# Fitting an antibody to a PqqD family protein

How do you cover a surface that is both greasy and charged? Our target, a PqqD family protein from Lentisphaerota, presents phenylalanine, methionine and proline side chains close to acidic and basic ones. A binder has to bury the first kind while giving the second something in return for the water it displaces.

Here is the target: MKLNPFVMMREEFDGTGIVFDPDRNKAISLNSTGVAVWKVLASGGTEADAIHAILAEFSDVTEAQAKQDVAKFFGVLREKGLLTDE

And here is our starting antibody Fv: VH: QVQLVQSGAEVKKPGSSVKVSCKASGGTSAFLSDHWVRQAPGQGLEYLGYIDPGSDGKNYNEKFKGRVTITADKSTSTAYMELSSLRSEDTAVYYCARVQQQFGGISKFYWGQGTMVTVSS VL: DVVMTQSPLSLPVTLGQPASISCRSSQSLVDSDGDSYLYWFQQRPGQSPRRLIYKVSERDSGVPDRFSGSGSGTDFTLKISRVEAEDVGVYYCMQSFEFPVTFGQGTKLEIK

Predicted structure:
């Protein structure tokens, strides 16, 4: 899985993030979970790495919830053309 | 408006390393990313990787993993690309390129002037 | 990696005549919104590349309207309606749909 190399993210003070698509000149918001997942993908990590990062960073999240949230987040990114399966 | 100025030409021996700098002037944005591309003499463009300072995101073309490192220094508005274990086929012009958000318009794509790196024994 | 294939690789053109450059990708570049992540760059002799077209058909600022892009999916075309002397150079298609960014081999446009 690979992020679109031109899409950018800036982490805000409160741990949320903004993803910017330069071709559309538009931004979307990420919650703190989304920021954690983005950082894994931006470093070349996998879906499993993202699930692990969520479980390590957020104490009130079960493995099932993390897996579902990561899958949903990937679905949104693919819908926006920001992530590919290969 | 934004100008990218790269460090000067270099002549290197096989097995050594090179670090090319790319300094930006003329404005910045909360959203920018710096990309590195090379062009061997008489050849096409080849992508090395990028850095997004806003997220600390970076990724390298698999062909160059283990040999390429891309960094940025926000305080000096300078990006760097380092290529190690140089070979003669690494002889090329190395470009930095920037994608940067603009107020009231489409994002801009800027290129540095290029840095010739010659690898010869 | 997405393979980008340009044709022709060499394009001699008479001043004032049209030119057409083809680019084909090894996989679809279309996102769920129907946009394609296909760019055209121009590199004049001795200069850095410059973006001409983004999203298949959108001209970058300052690019003359004689340049136009078209296509979708895997097949794309750059057209120059009337070639001028300053159009001499090498033209590259590029995709940013997936990492790593990849370029076509380039098409060298020359005045004959």
């Amino acid at each position: 899985m690979k992020l679109n190399p031109f899409v950018m993210m800036r982490e805000e003070f409160d741990g949320t993030g903004i993803v910017f698509d330069p071709d559309r000149n538009k931004a979307i918001s990420l919650n703190s979970t989304g920021v954690a997942v983005w950082k894994v993908l931006a470093s070349g990590g996998t879906e499993a790495d993202a699930i692990h990062a969520i479980l390590a960073e957020f104490s009130d999240v079960t493995e099932a919830q993390a897996k579902q949230d990561v899958a949903k987040f990937f679905g949104v990114l693919r819908e926006k053309g920001l992530l590919t399966d290969e | 408006q934004v100008q990218l100025v790269q460090s000067g030409a270099e002549v290197k021996k096989p097995g050594s390393s090179v670090k090319v700098s790319c300094k930006a002037s003329g404005g910045t944005s909360a959203f920018l990313s710096d990309h590195w591309v090379r062009q061997a003499p008489g050849q096409g463009l080849e992508y090395l990787g990028y850095i997004d300072p806003g997220s600390d995101g970076k990724n390298y073309n698999e062909k160059f993993k283990g040999r390429v490192t891309i960094t940025a220094d926000k305080s000096t508005s300078t990006a760097y690309m380092e290529l190690s274990s140089l070979r003669s086929e690494d002889t090329a012009v190395y470009y930095c390129a920037r994608v940067q958000q603009q107020f009231g318009g489409i994002s801009k794509f800027y290129w540095g002037q290029g840095t010739m790196v010659t690898v010869s024994s | 990696d997405v393979v980008m294939t340009q044709s022709p690789l060499s394009l001699p053109v008479t001043l004032g005549q049209p030119a057409s450059i083809s680019c084909r990708s090894s996989q679809s570049l279309v996102d769920s919104d129907g946009d394609s992540y296909l760019y055209w760059f121009q590199q004049r002799p001795g200069q850095s590349p410059r973006r001409l077209i983004y999203k298949v058909s959108e001209r970058d600022s300052g690019v003359p309207d004689r340049f136009s892009g078209s296509g979708s999916g895997t097949d794309f075309t750059l057209k120059i309606s009337r070639v001028e002397a300053e159009d001499v150079g090498v033209y590259y298609c590029m995709q940013s749909f997936e990492f790593p960014v990849t370029f076509g081999q380039g098409t060298k446009l020359e005045i004959k």

HC and LC denote the antibody's heavy and light chains, with residues numbered sequentially along each. Every structure and binding outcome here is a computational estimate, and none has been measured.

## 1. HC L32Y

We begin in CDR-H1 with L32Y, replacing a leucine that only grazes target Met8. If we made this replacement, binding would probably be unchanged. The variant cannot be positioned confidently on the target, so we cannot say what the tyrosine does. The starting design remains the current lead.

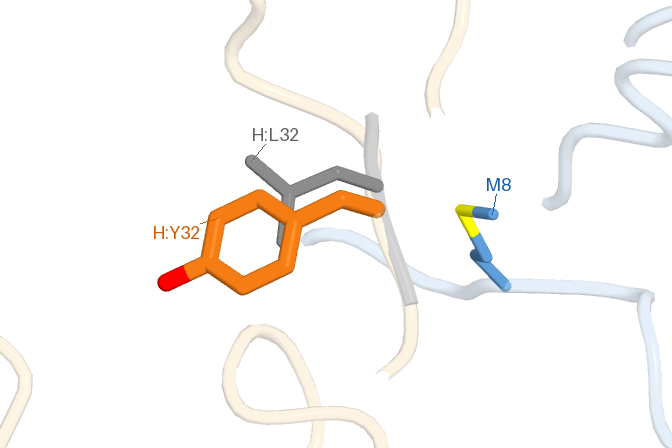
HC L32Y near target Met8, with the old side chain gray, the new one orange and the target's residues blue. Dashes in these pictures mark polar contacts in a single prediction; only those that persist from model to model count as bonds in the text.

## 2. HC V99I

In CDR-H3, HC Val99 rests against target Phe6, Met8 and Pro22, and V99I adds one carbon. In the predictions, this appears to compromise binding, so valine stays. The space may already be full, but without a reliable structure for the variant, that is a guess.

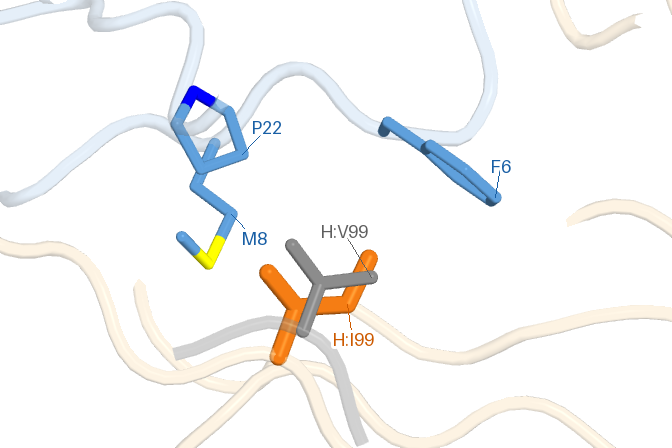
HC V99I with target Phe6, Met8 and Pro22.

## 3. HC L32I

Back at HC Leu32, on the fringe of target Met8, L32I moves the side chain's branch point. Per the model, binding moves neither up nor down, and we keep leucine. Isoleucine also just brushes Met8, which suggests that this position contributes little to the interface.

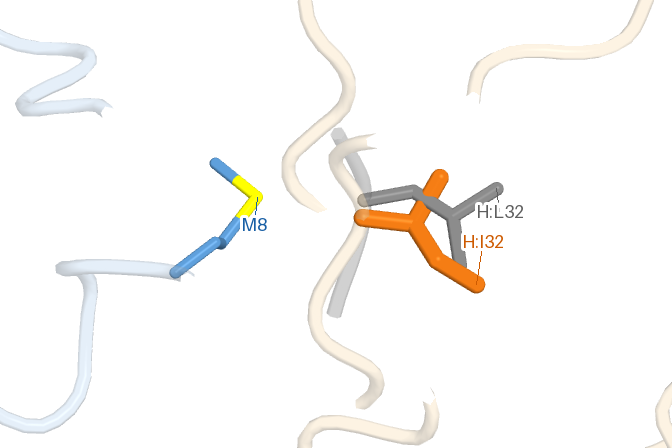
HC L32I beside target Met8.

## 4. HC F109Y

HC Phe109, in CDR-H3, lies against target Phe6, and F109Y gives its ring a hydroxyl. With that addition, binding would probably suffer, so the current lead stands. No dependable structure emerges, though a polar group may be costly in such a nonpolar contact.

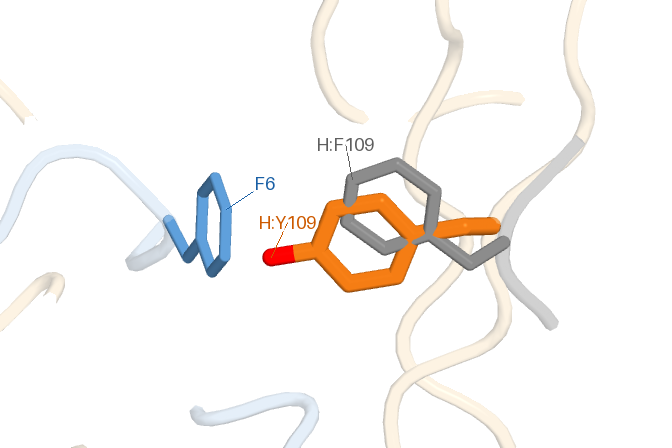
HC F109Y, laid onto the earlier design's pose, with target Phe6.

## 5. LC E98Q

Now to CDR-L3, where LC Glu98 touches target Thr84. E98Q keeps the shape and removes the charge. This appears to boost predicted binding, and the variant becomes the current lead.

The glutamine only skims target Thr84, Asp85 and Glu86, so no new bond explains the gain. Perhaps it eases repulsion from that acidic tail, at least in this version of the interface.

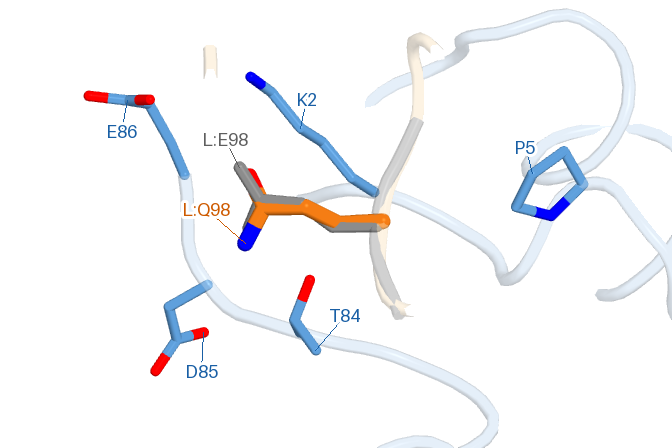
LC E98Q with target Lys2, Pro5, Thr84, Asp85 and Glu86.

## 6. LC D31N

In CDR-L1, LC Asp31 forms a salt bridge with target Arg24 and touches Gly81. D31N turns the acid into an amide. Relative to the current lead, modelled binding moves upward, and we carry the replacement forward.

Asparagine hydrogen-bonds to Arg24 and still touches Gly81. Elsewhere, HC Gly54 and LC Ser32 gain hydrogen bonds to the target backbone at Glu11 and Arg78 respectively, while HC Gly105 loses its bond to target Asn25. Since LC Asp33 and Asp35 already pair with Arg24, a further acid may crowd in more charge than is useful.

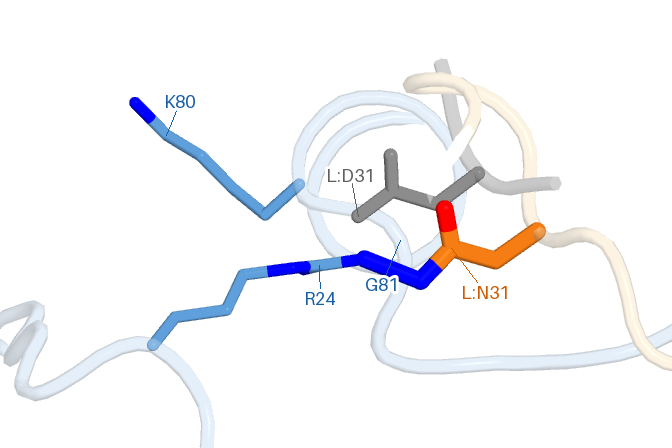
LC D31N with target Arg24, Lys80 and Gly81.

## 7. LC D33E

Nearby, D33E lengthens LC Asp33, another salt-bridge partner of target Arg24. Were we to make this replacement, binding would probably improve, so it joins the current lead.

Glutamate bridges to both Arg24 and Lys26 of the target and leans on Lys80, while LC Asn31 gains a hydrogen bond to the target's Gly81 backbone. The likely advantage is reach, with the same charge extending toward more of this basic patch.

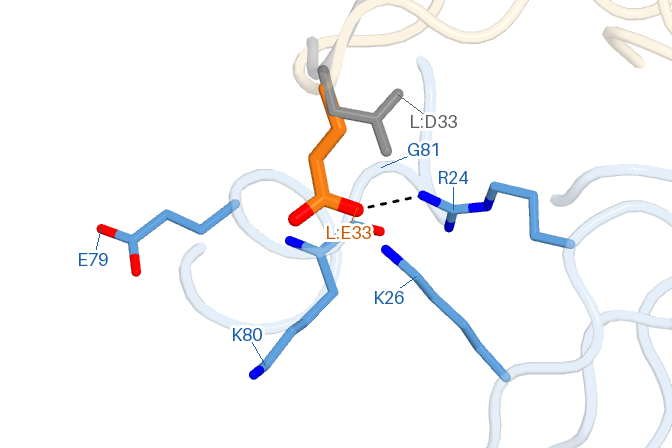
LC D33E with target Arg24, Lys26, Glu79, Lys80 and Gly81.

## 8. HC G57V

HC Gly57, in CDR-H2, has no consistent contact with the target. G57V gives it a branched, nonpolar side chain. By the calculations, this appears to strengthen binding, and we keep it.

Valine settles against Lys39 and Ala42 on a target helix, plausibly burying surface that glycine leaves open. HC Tyr50 regains contact with target Pro5 and HC Ser55 adds a hydrogen bond to the target's Met9 backbone, although LC Glu33 loses its bridge to target Lys26.

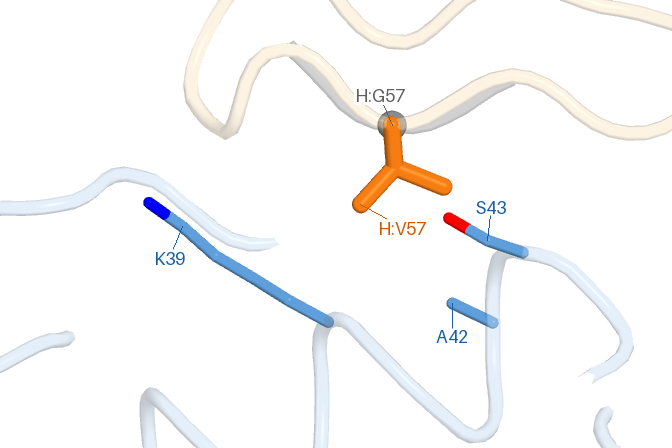
HC G57V with target Lys39, Ala42 and Ser43.

## 9. LC K55N

In CDR-L2, LC Lys55 lies against target Asp23, and K55N makes it shorter and neutral. Per the model, binding moves downward, so lysine stays.

Asparagine does hydrogen-bond to target Arg24 and the Asp23 backbone. But LC Glu33 trades its salt bridge with Arg24 for one with target Lys26, and LC Tyr37 shifts its packing from Asp23 to Arg24. The new bonds may not repay that rearrangement, or the loss of a positive charge near an acid.

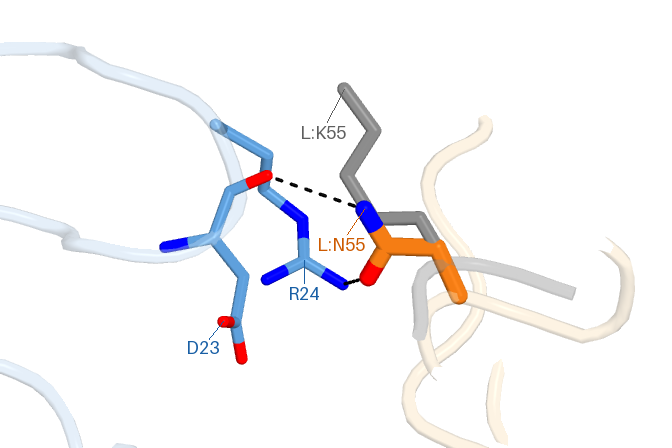
LC K55N with target Asp23 and Arg24.

## 10. HC S107Q

HC Ser107, in CDR-H3, touches target Pro22, and S107Q puts a longer polar side chain there. If we made it, binding would probably be severely compromised. The current lead keeps its serine.

Glutamine retains the Pro22 contact and even adds a hydrogen bond to target Asp23, so the contacts do not explain so large a drop. Crowding, or the cost of stripping water from the amide, is a possibility.

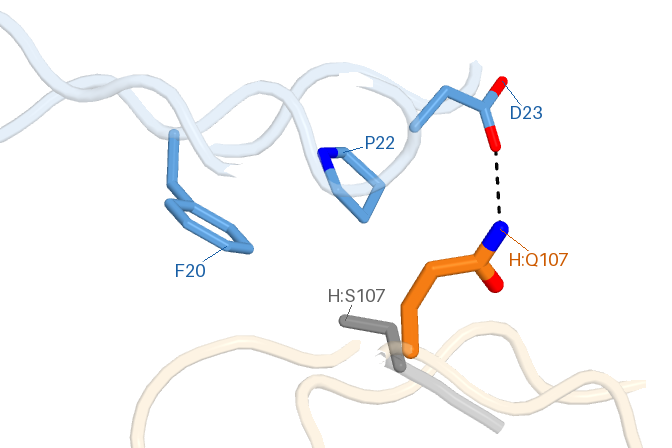
HC S107Q with target Phe20, Pro22 and Asp23.

## 11. HC F109M

This step returns to HC Phe109 and its contact with target Phe6. F109M exchanges the ring for a flexible chain. That appears to weaken predicted binding, and we leave it behind.

Methionine scarcely reaches Phe6, and LC Tyr37 loses its packing against target Asp23. Taken with the tyrosine result, this suggests a preference for a flat, wholly nonpolar ring.

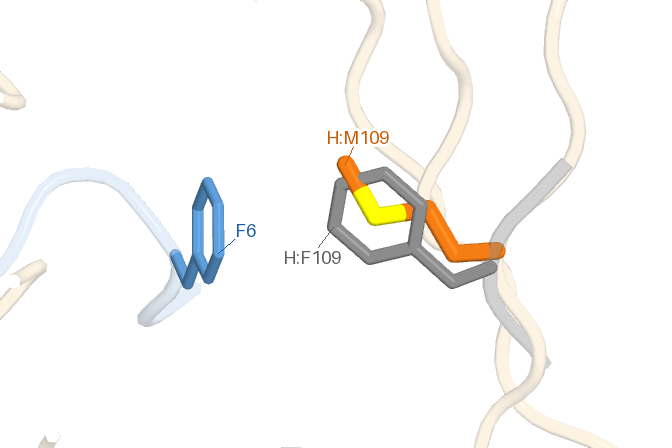
HC F109M beside target Phe6.

## 12. HC F31V

In CDR-H1, HC Phe31 spans Met8, Arg10, Ile18 and Phe20 on the target's strands. F31V substitutes a smaller hydrophobic group. Computed binding falls relative to the current lead, so phenylalanine stays.

Valine holds Met8 and Phe20 but misses Arg10 and Ile18, while HC Ser33 picks up a Met8 contact and HC Val99 loses one. It probably takes a broad side chain to cover this patch.

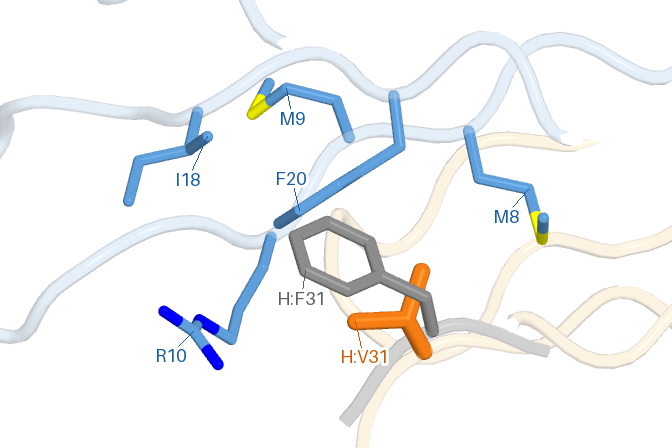
HC F31V with target Met8, Met9, Arg10, Ile18 and Phe20.

## 13. HC N59F

HC Asn59, in CDR-H2, touches target Ser43, and N59F installs an aromatic ring. With this replacement, binding would probably be much the same, and we retain asparagine.

The ring reaches target Gly44 as well as Ser43, while several LC polar contacts come and go. Such small target residues may offer a ring little to bury.

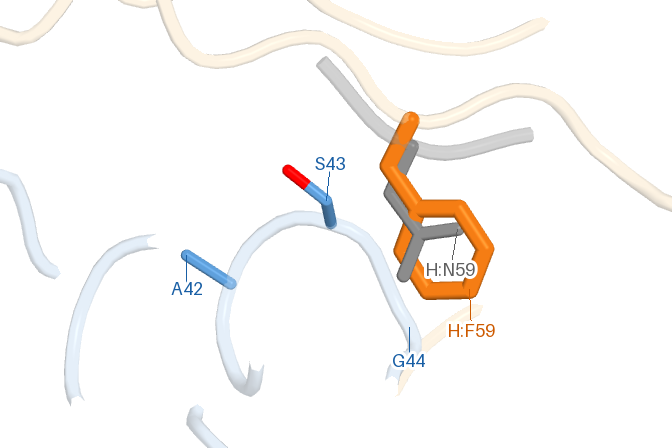
HC N59F with target Ala42, Ser43 and Gly44.

## 14. HC G54N

In the same loop, HC Gly54 makes a backbone-to-backbone hydrogen bond with target Glu11. G54N adds a side chain. In the predictions, it appears to impair binding, so glycine stays.

Asparagine only grazes target Met9 and Glu11. HC Ser55 also loses its hydrogen bonds to Met9, and HC Asp52 comes away from target Met8. Glycine may allow a loop shape that brings the two backbones together.

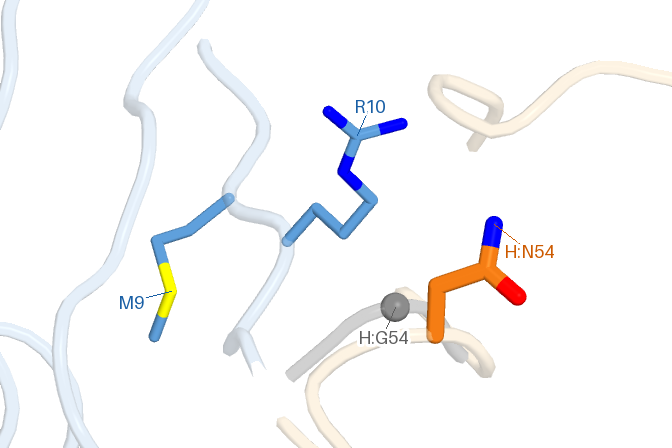
HC G54N with target Met9 and Arg10.

## 15. LC Q98E

In the current lead, LC Gln98 now rests against target Lys2. Q98E restores the original acid. Per the model, binding neither rises nor falls, and we keep glutamine.

Glutamate holds that contact and adds a salt bridge to Lys2, but other contacts go, including LC Ser32's hydrogen bond to target Gly81. Gains and losses may cancel. Compare step 5: the value of this charge seems to depend on the surrounding interface.

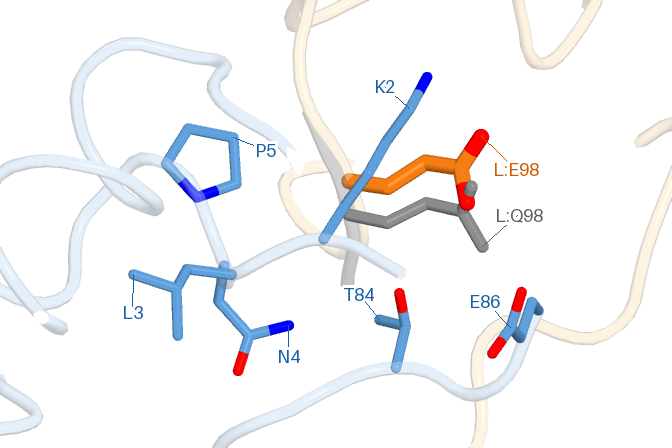
LC Q98E with target residues including Lys2, Thr84 and Glu86.

## What this target asks of a binder

The best design combines LC D31N/D33E/E98Q with HC G57V. It is predicted to bind far better than the start, and its interface is modelled with confidence.

Here is its sequence: VH: QVQLVQSGAEVKKPGSSVKVSCKASGGTSAFLSDHWVRQAPGQGLEYLGYIDPGSDVKNYNEKFKGRVTITADKSTSTAYMELSSLRSEDTAVYYCARVQQQFGGISKFYWGQGTMVTVSS VL: DVVMTQSPLSLPVTLGQPASISCRSSQSLVNSEGDSYLYWFQQRPGQSPRRLIYKVSERDSGVPDRFSGSGSGTDFTLKISRVEAEDVGVYYCMQSFQFPVTFGQGTKLEIK

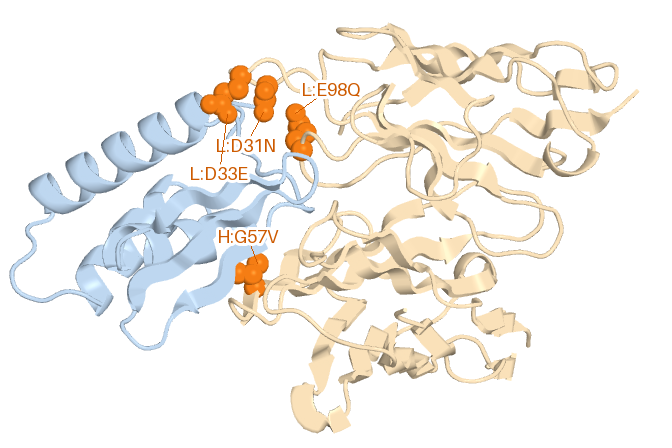
The final complex, with the target pale blue, the binder pale orange and the side chains that differ from the start as orange spheres.

So what do the predictions favor? First comes a closely fitted nonpolar core: a broad ring at HC 31 across the target's strands, phenylalanine at HC 109 and valine at HC 99 against target Phe6, and a small residue at HC 107 beside target Pro22. In CDR-H2, they favor glycine at HC 54 for backbone pairing and a compact hydrophobic group at HC 57 against the helix.

Around target Arg24 and Asp23, they favor a neutral amide at LC 31, the longer acid at LC 33 and lysine at LC 55. HC 32, HC 59 and, in the final setting, LC 98 tolerate the replacements tried.

They argue against enlarging HC 54, 99 or 107, giving up or hydroxylating the ring at HC 109, and shrinking HC 31. And on this surface, an extra hydrogen bond or salt bridge is not enough by itself to improve predicted binding.